# Nanobody variants against a Phaeobacter ABM domain-containing protein

The target, an ABM domain-containing protein from Phaeobacter: MTHTPEKEAVIVTVKAVPSLFDELAAATQAMMPETREFPGCIEAHLLLAPEREEMVIFQIWESSEAQSAYLTWRAERGDFERLGELIHDEQIFRTYTLG

The starting nanobody, numbered sequentially along its chain: QVQLVESGGGLVQPGGSLRLSCAASGFSVGRSLMTWVRQAPGKGPEWIADILGDLIIPRDDSTKGRFTISRDNAKNTLYLQMTSLKPEDTALYYCTALKTVPPNPGRFREYRGPGTQVTVSS

Here is the predicted structure of the unmutated complex.
Amino acid sequence: MTHTPEKEAVIVTVKAVPSLFDELAAATQAMMPETREFPGCIEAHLLLAPEREEMVIFQIWESSEAQSAYLTWRAERGDFERLGELIHDEQIFRTYTLG
Amino acid sequence: QVQLVESGGGLVQPGGSLRLSCAASGFSVGRSLMTWVRQAPGKGPEWIADILGDLIIPRDDSTKGRFTISRDNAKNTLYLQMTSLKPEDTALYYCTALKTVPPNPGRFREYRGPGTQVTVSS
């Protein structure tokens, strides 16, 4: 969909439903090996702030096309629906080009 | 069979509002990466925003705050709420959906509708 040939960084900020942070973090951590293996993923990291029920997903992709393909793949599998019950608010998804 | 059909375009004065619809069939909007795109005559496409489930990814700073993407899973329909319209918003507006192409998960196919024309003029 997006057509940049440049590497793309992705920051997703996610807040857990109160008392469900550990479950959200564990479910997300379990997805990370497949994310790191997905074509075009350069790096994928999970950053945790349990004291405020928050985690951040940080990824670097070869291109925005690779990132879009990844999101599409997860969505078609229903992977994001299962996590949605653990998320308190809307996720904040931001993209960046690498400097 | 995947199909996308946009509607809701038309002629509107500057400062006006419109809500565009994208009716989808052959797949679930809630499980696809969907996008609103616009293209003015003689210009390249401009990606306005993506939506994936409840996740919204703004792509265009010029429409941020004025255009809101949303969906209704029961109607299998994507929406673009447009406010504070300007003459430079005049374009053909269309929606797209991505689907993976097995067996390679890194490949996808893009589906797009025919679009709906928005004209902002006095």

Every structure and every effect on binding described here was predicted by computer, not measured.

## CDR3 and the target's helical face

The first mutant, Thr100→Tyr in the binder's CDR3, was expected to be a weaker binder than the starting design, which remained the incumbent. Thr100 had rested against target Thr72, Trp73 and Glu76, hydrogen bonding to Glu76 through both backbone and side chain. The tyrosine mutant could not be placed reliably on the target. A long aromatic side chain probably cannot put its hydroxyl where threonine does.

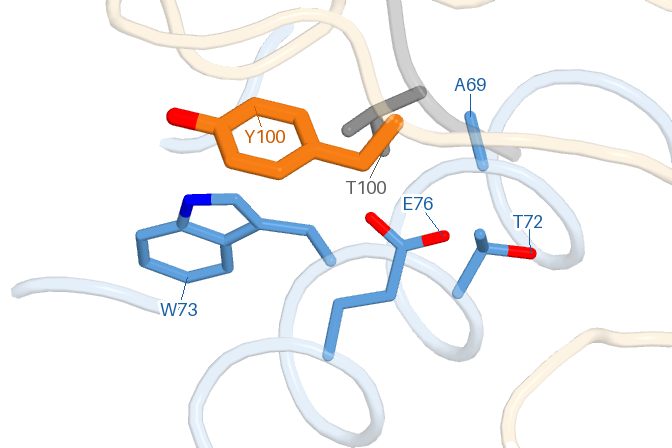
Thr100→Tyr beside target Ala69, Thr72, Trp73 and Glu76, with the old side chain in gray, the new one in orange and target residues in blue. In every panel, a dashed line is a polar contact in that particular model; only those that persist from model to model count as bonds in the text.

Phe108→Thr, also in CDR3, was expected to give a much stronger binder, and this mutant became the incumbent. The phenylalanine had lain against target Glu65 and Ala69, whereas threonine touched only Ala69. A lost contact does not by itself explain the gain, but a bulky nonpolar ring may have been poorly suited to the space beside an acidic residue.

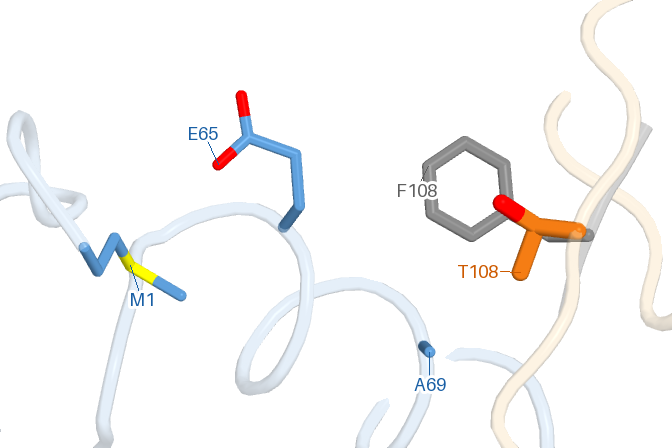
Phe108→Thr with target Met1, Glu65 and Ala69.

## CDR2, CDR3 and the target's aromatic residues

With Leu55→Ile + Pro105→Val, predicted binding was about the same, and neither replacement was kept. In CDR2, Ile55 added target Gln91 to the leucine's contact with target Phe93. In CDR3, Val105 retained the proline's contacts with target Phe38 and Trp73 and also reached Pro39. Binder Arg59 gained a salt bridge to target Glu8, yet these additions brought no clear benefit.

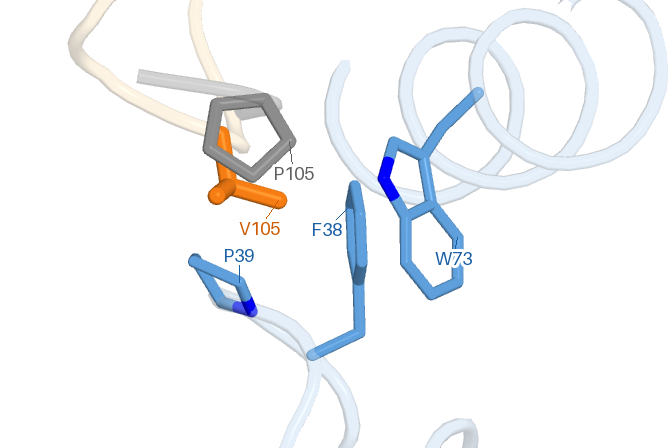
Pro105→Val with target Phe38, Pro39 and Trp73.

The mutant Ile57→Met + Pro105→Trp was expected to be a much weaker binder than the incumbent. Ile57 in CDR2 had leaned on target Phe93, and Pro105 on target Phe38 and Trp73, but the mutant had no dependable bound arrangement. Tryptophan may have been too large for the proline's place, although the flexible methionine could also have been responsible.

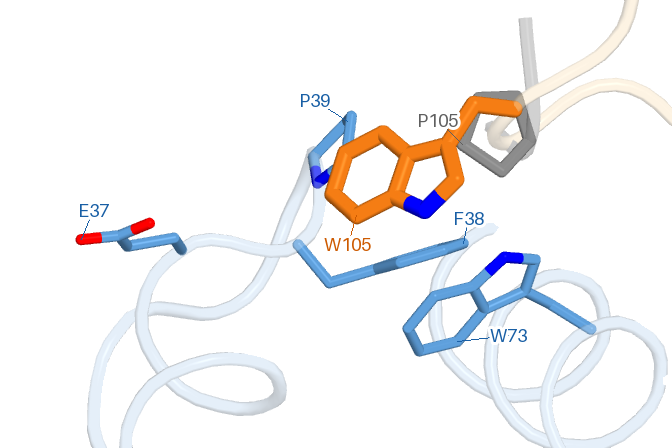
Pro105→Trp with target Glu37, Phe38, Pro39 and Trp73.

Lys99→Met + Pro105→Arg, both in CDR3, was also expected to make a much weaker binder. Methionine removed the charge that Lys99 had paired with target Glu76, while arginine put a long, charged chain where proline had met the target's aromatic rings. The mutant's position on the target was uncertain, and either replacement could have caused the loss.

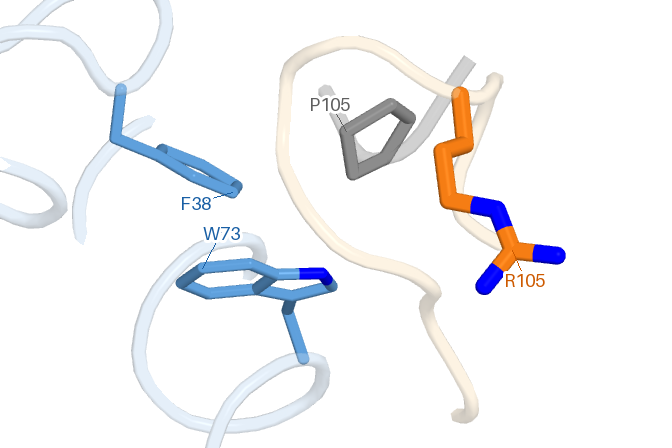
Pro105→Arg, superimposed on the incumbent's pose, with target Phe38 and Trp73.

Pro103→Gly in CDR3 produced what was expected to be a stronger binder, and it was carried forward. Neither residue made a lasting contact with the target. Nearby, binder Thr108 gained a contact with target Thr72, while binder Thr100 lost its packing against target Thr72, Trp73 and Glu76 but kept its hydrogen bonds. The effect was presumably indirect, with flexible glycine letting the loop settle differently.

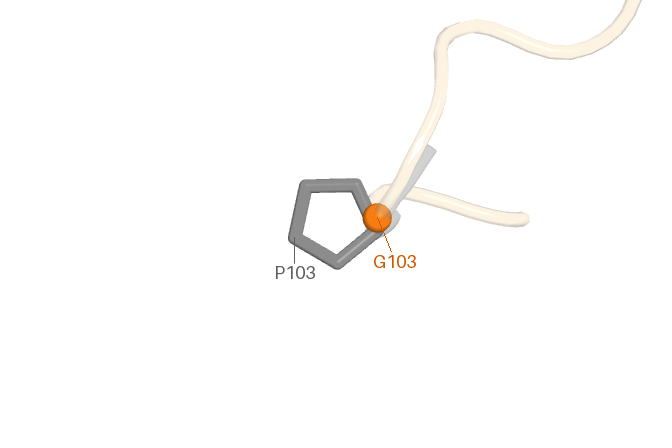
Pro103→Gly, with no target residue near enough to be drawn.

Leu55→Phe in CDR2 left expected binding essentially unchanged, so the incumbent stayed. Leucine had touched target Gln91 and Phe93, whereas the ring met Ile87 and Gln91. The salt bridge from binder Lys99 to target Glu76 also disappeared. In this setting, the larger side chain seemed to trade one hydrophobic partner for another.

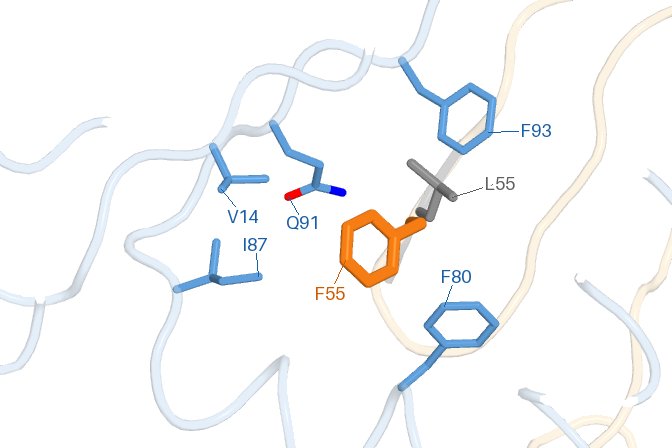
Leu55→Phe with target Val14, Phe80, Ile87, Gln91 and Phe93.

## The target surface from Ala69 to Glu81

Thr108→Val in CDR3 was expected to yield a weaker binder, and threonine was retained. Both side chains touched target Ala69 and Thr72. The mutant even added contacts, from binder Trp47 to target Met1 and from binder Thr100 to target Thr72 and Trp73, so packing did not explain the decline. Valine is nearly threonine's shape without the hydroxyl, which, together with the phenylalanine result, suggested a preference for a small polar residue.

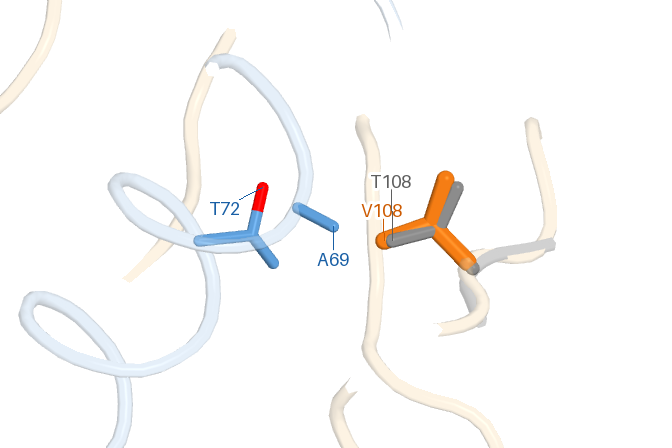
Thr108→Val with target Ala69 and Thr72.

For Arg31→Met + Leu52→Tyr, the expectation was a weaker binder than the incumbent. Arg31 in CDR1 had packed against target Glu81, formed a salt bridge with it and shared a main-chain hydrogen bond with target Glu76. Methionine only grazed that area. In CDR2, Tyr52 kept the leucine's contacts with target Ala75 and Phe80 but lost Leu71. Binder Arg59 gained a salt bridge to target Glu8, apparently too little to offset the missing charge pair, the altered packing or both.

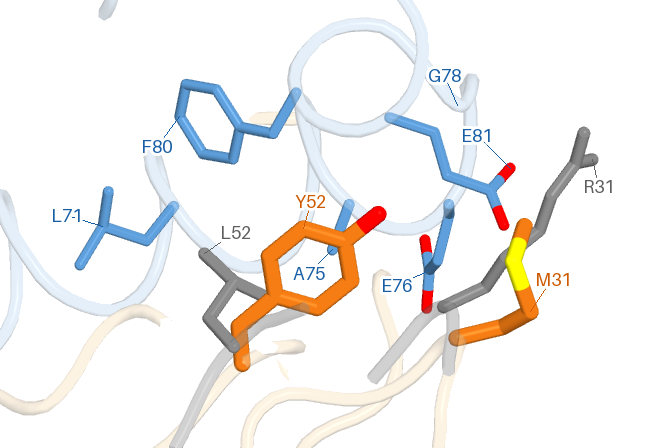
Arg31→Met + Leu52→Tyr with target Leu71, Ala75, Glu76, Gly78, Phe80 and Glu81.

The CDR3 mutant Thr100→Ile was expected to be a much weaker binder. Isoleucine lay against target Thr72, Trp73 and Glu76 and preserved the backbone hydrogen bond to Glu76, but it had no hydroxyl for the side-chain bond. Binder Arg31 and Thr108 also lost their packing against target Glu81 and Thr72, respectively. Added nonpolar contact seemed a poor substitute for a well-placed hydrogen bond.

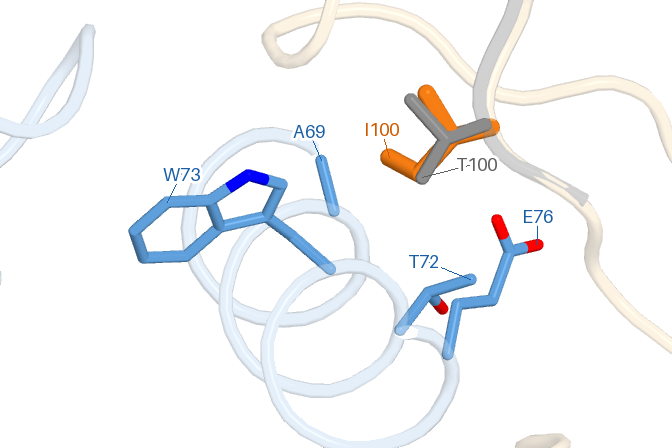
Thr100→Ile with target Ala69, Thr72, Trp73 and Glu76.

Thr100→Arg likewise gave a binder expected to be much weaker than the incumbent. Arginine touched target Trp73 and Glu76 and kept the backbone bond, but formed no salt bridge with Glu76 despite its opposite charge. Binder Leu98 and Thr108 lost contact with target Thr72, and binder Arg31 no longer packed against target Glu81. Tyrosine, isoleucine and arginine together suggested that this position needed a short hydrogen bond donor.

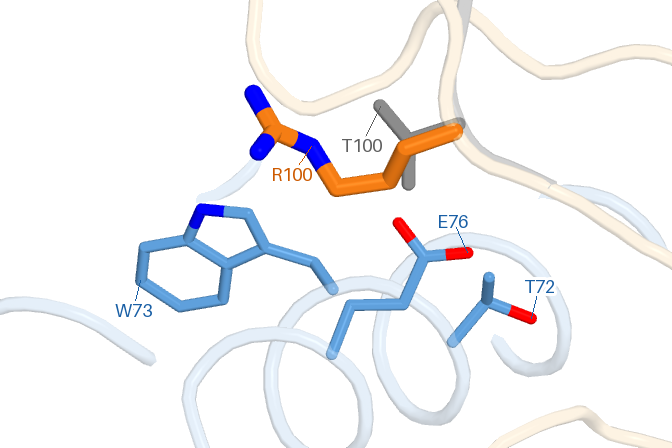
Thr100→Arg with target Thr72, Trp73 and Glu76.

## CDR1 and CDR2 across the target's helices and strands

Leu52→Val in CDR2 was expected to make a stronger binder, and the mutant took over as incumbent. Valine held on to target Leu71 and Phe80 while giving up Ala75, and binder Leu33 gained a contact with target Leu71. A shorter hydrophobic side chain may have allowed the neighboring CDR1 to sit more snugly against the helix.

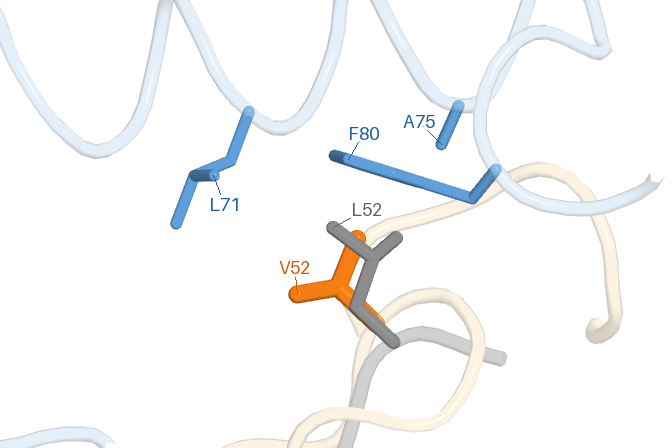
Leu52→Val with target Leu71, Ala75 and Phe80.

After Asp54→Leu in CDR2, the nanobody was expected to bind about as well as before, and the replacement was dropped. Aspartate had only brushed target Gly84 and Gln91, while leucine settled against Gly84. Tolerance of such different chemistry suggested that this side chain contributed little.

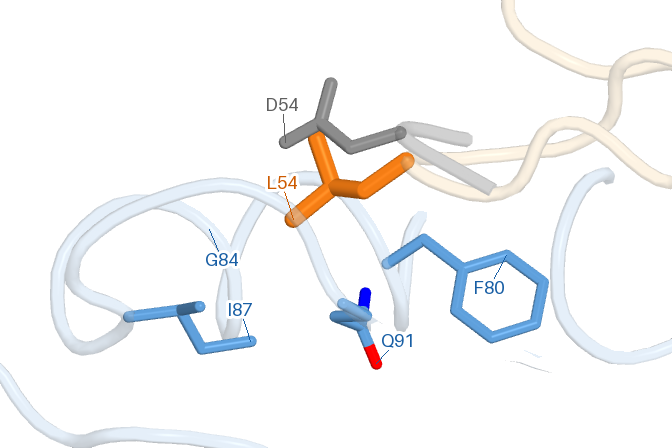
Asp54→Leu with target Phe80, Gly84, Ile87 and Gln91.

Ser32→Phe + Leu33→Trp in CDR1 was expected to result in a much weaker binder. Ser32 had made glancing contact with target Ala75, and Leu33 had fitted against target Ser68 and Leu71. No trustworthy complex emerged for the mutant. Two large rings probably crowded the helix, though their separate effects were not tested.

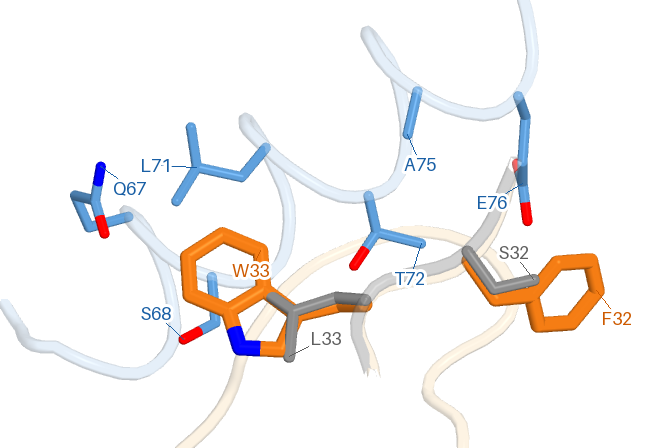
Ser32→Phe + Leu33→Trp, superimposed on the incumbent's pose, with target Ser68, Leu71, Thr72 and Ala75.

The mutant Ser32→Thr + Leu55→Phe was expected to be a stronger binder, and both replacements entered the incumbent. Thr32 lightly touched target Thr72 as well as Ala75. Phe55 kept the leucine's contacts with target Gln91 and Phe93 and extended to Val12 and Phe80, a largely hydrophobic patch suited to a ring. Binder Leu33 gained packing and a backbone hydrogen bond with target Thr72, which binder Thr108 stopped touching, and binder Lys64 came close to the like-charged target Arg94.

Leu55→Phe alone had made no clear difference earlier, when binder position 52 was still leucine. The gain could therefore have come from Thr32, from a better fit of the ring in the presence of Val52, or from the combination.

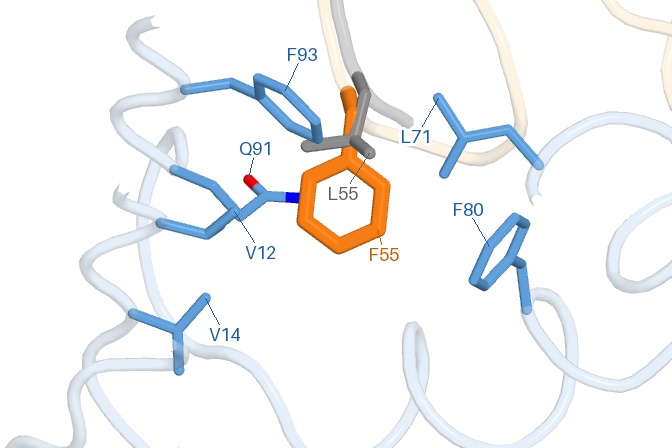
Leu55→Phe with target Val12, Val14, Leu71, Phe80, Gln91 and Phe93.

Arg59→Gly in CDR2 was expected to be neither stronger nor weaker as a binder, and arginine stayed. Glycine lost the salt bridge to target Glu8 and made no persistent contact of its own. At target Thr72, binder Leu33 lost its packing and hydrogen bond while binder Thr108 regained contact, and binder Lys64 was no longer close to target Arg94. Either the salt bridge mattered little or these shifts balanced its loss.

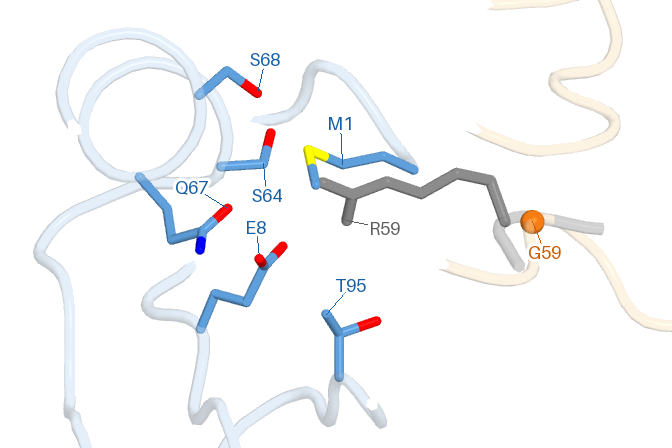
Arg59→Gly with target Met1, Glu8, Ser64, Gln67, Ser68 and Thr95.

## The interface as a whole

The best design carried Ser32→Thr + Leu52→Val + Leu55→Phe + Pro103→Gly + Phe108→Thr. It was expected to be a much stronger binder than the starting nanobody, and its interface was modelled with confidence.

Its sequence: QVQLVESGGGLVQPGGSLRLSCAASGFSVGRTLMTWVRQAPGKGPEWIADIVGDFIIPRDDSTKGRFTISRDNAKNTLYLQMTSLKPEDTALYYCTALKTVPGNPGRTREYRGPGTQVTVSS

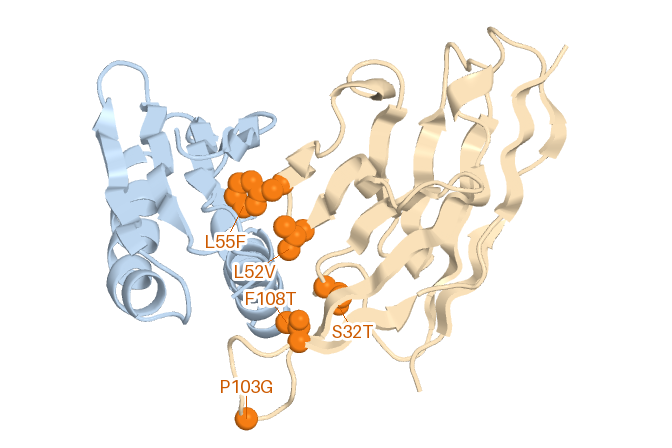
The whole final complex, with the target in pale blue, the binder in pale orange and the side chains that differ from the start as orange spheres.

The predictions favored a binder that met the target's acidic residues with well-placed polar groups. Target Glu76 engaged the hydroxyl and backbone of binder Thr100, the charge of Lys99 and the backbone of Arg31, whose side chain paired with target Glu81. The evidence was clearest for Thr100, since Lys99 and Arg31 were replaced only alongside other residues.

Around these polar contacts, the favored design used hydrophobic side chains of fitting size: binder Leu33 and Val52 on target Leu71, Val52 and Phe55 on target Phe80, Phe55 and Ile57 on target Phe93, and Pro105 on target Phe38 and Trp73. In the binder's CDR3, the predictions preferred small, polar threonine at 108 and glycine at 103, while CDR2 positions 54 and 59 each tolerated a very different residue.

The predictions argued against larger residues at binder position 100 and nonpolar ones at 108. Less certainly, because the replacements came in pairs, they also disfavored bulky side chains at 32, 33, 52 and 105, methionine at 57, and removal of the positive charges at 31 and 99.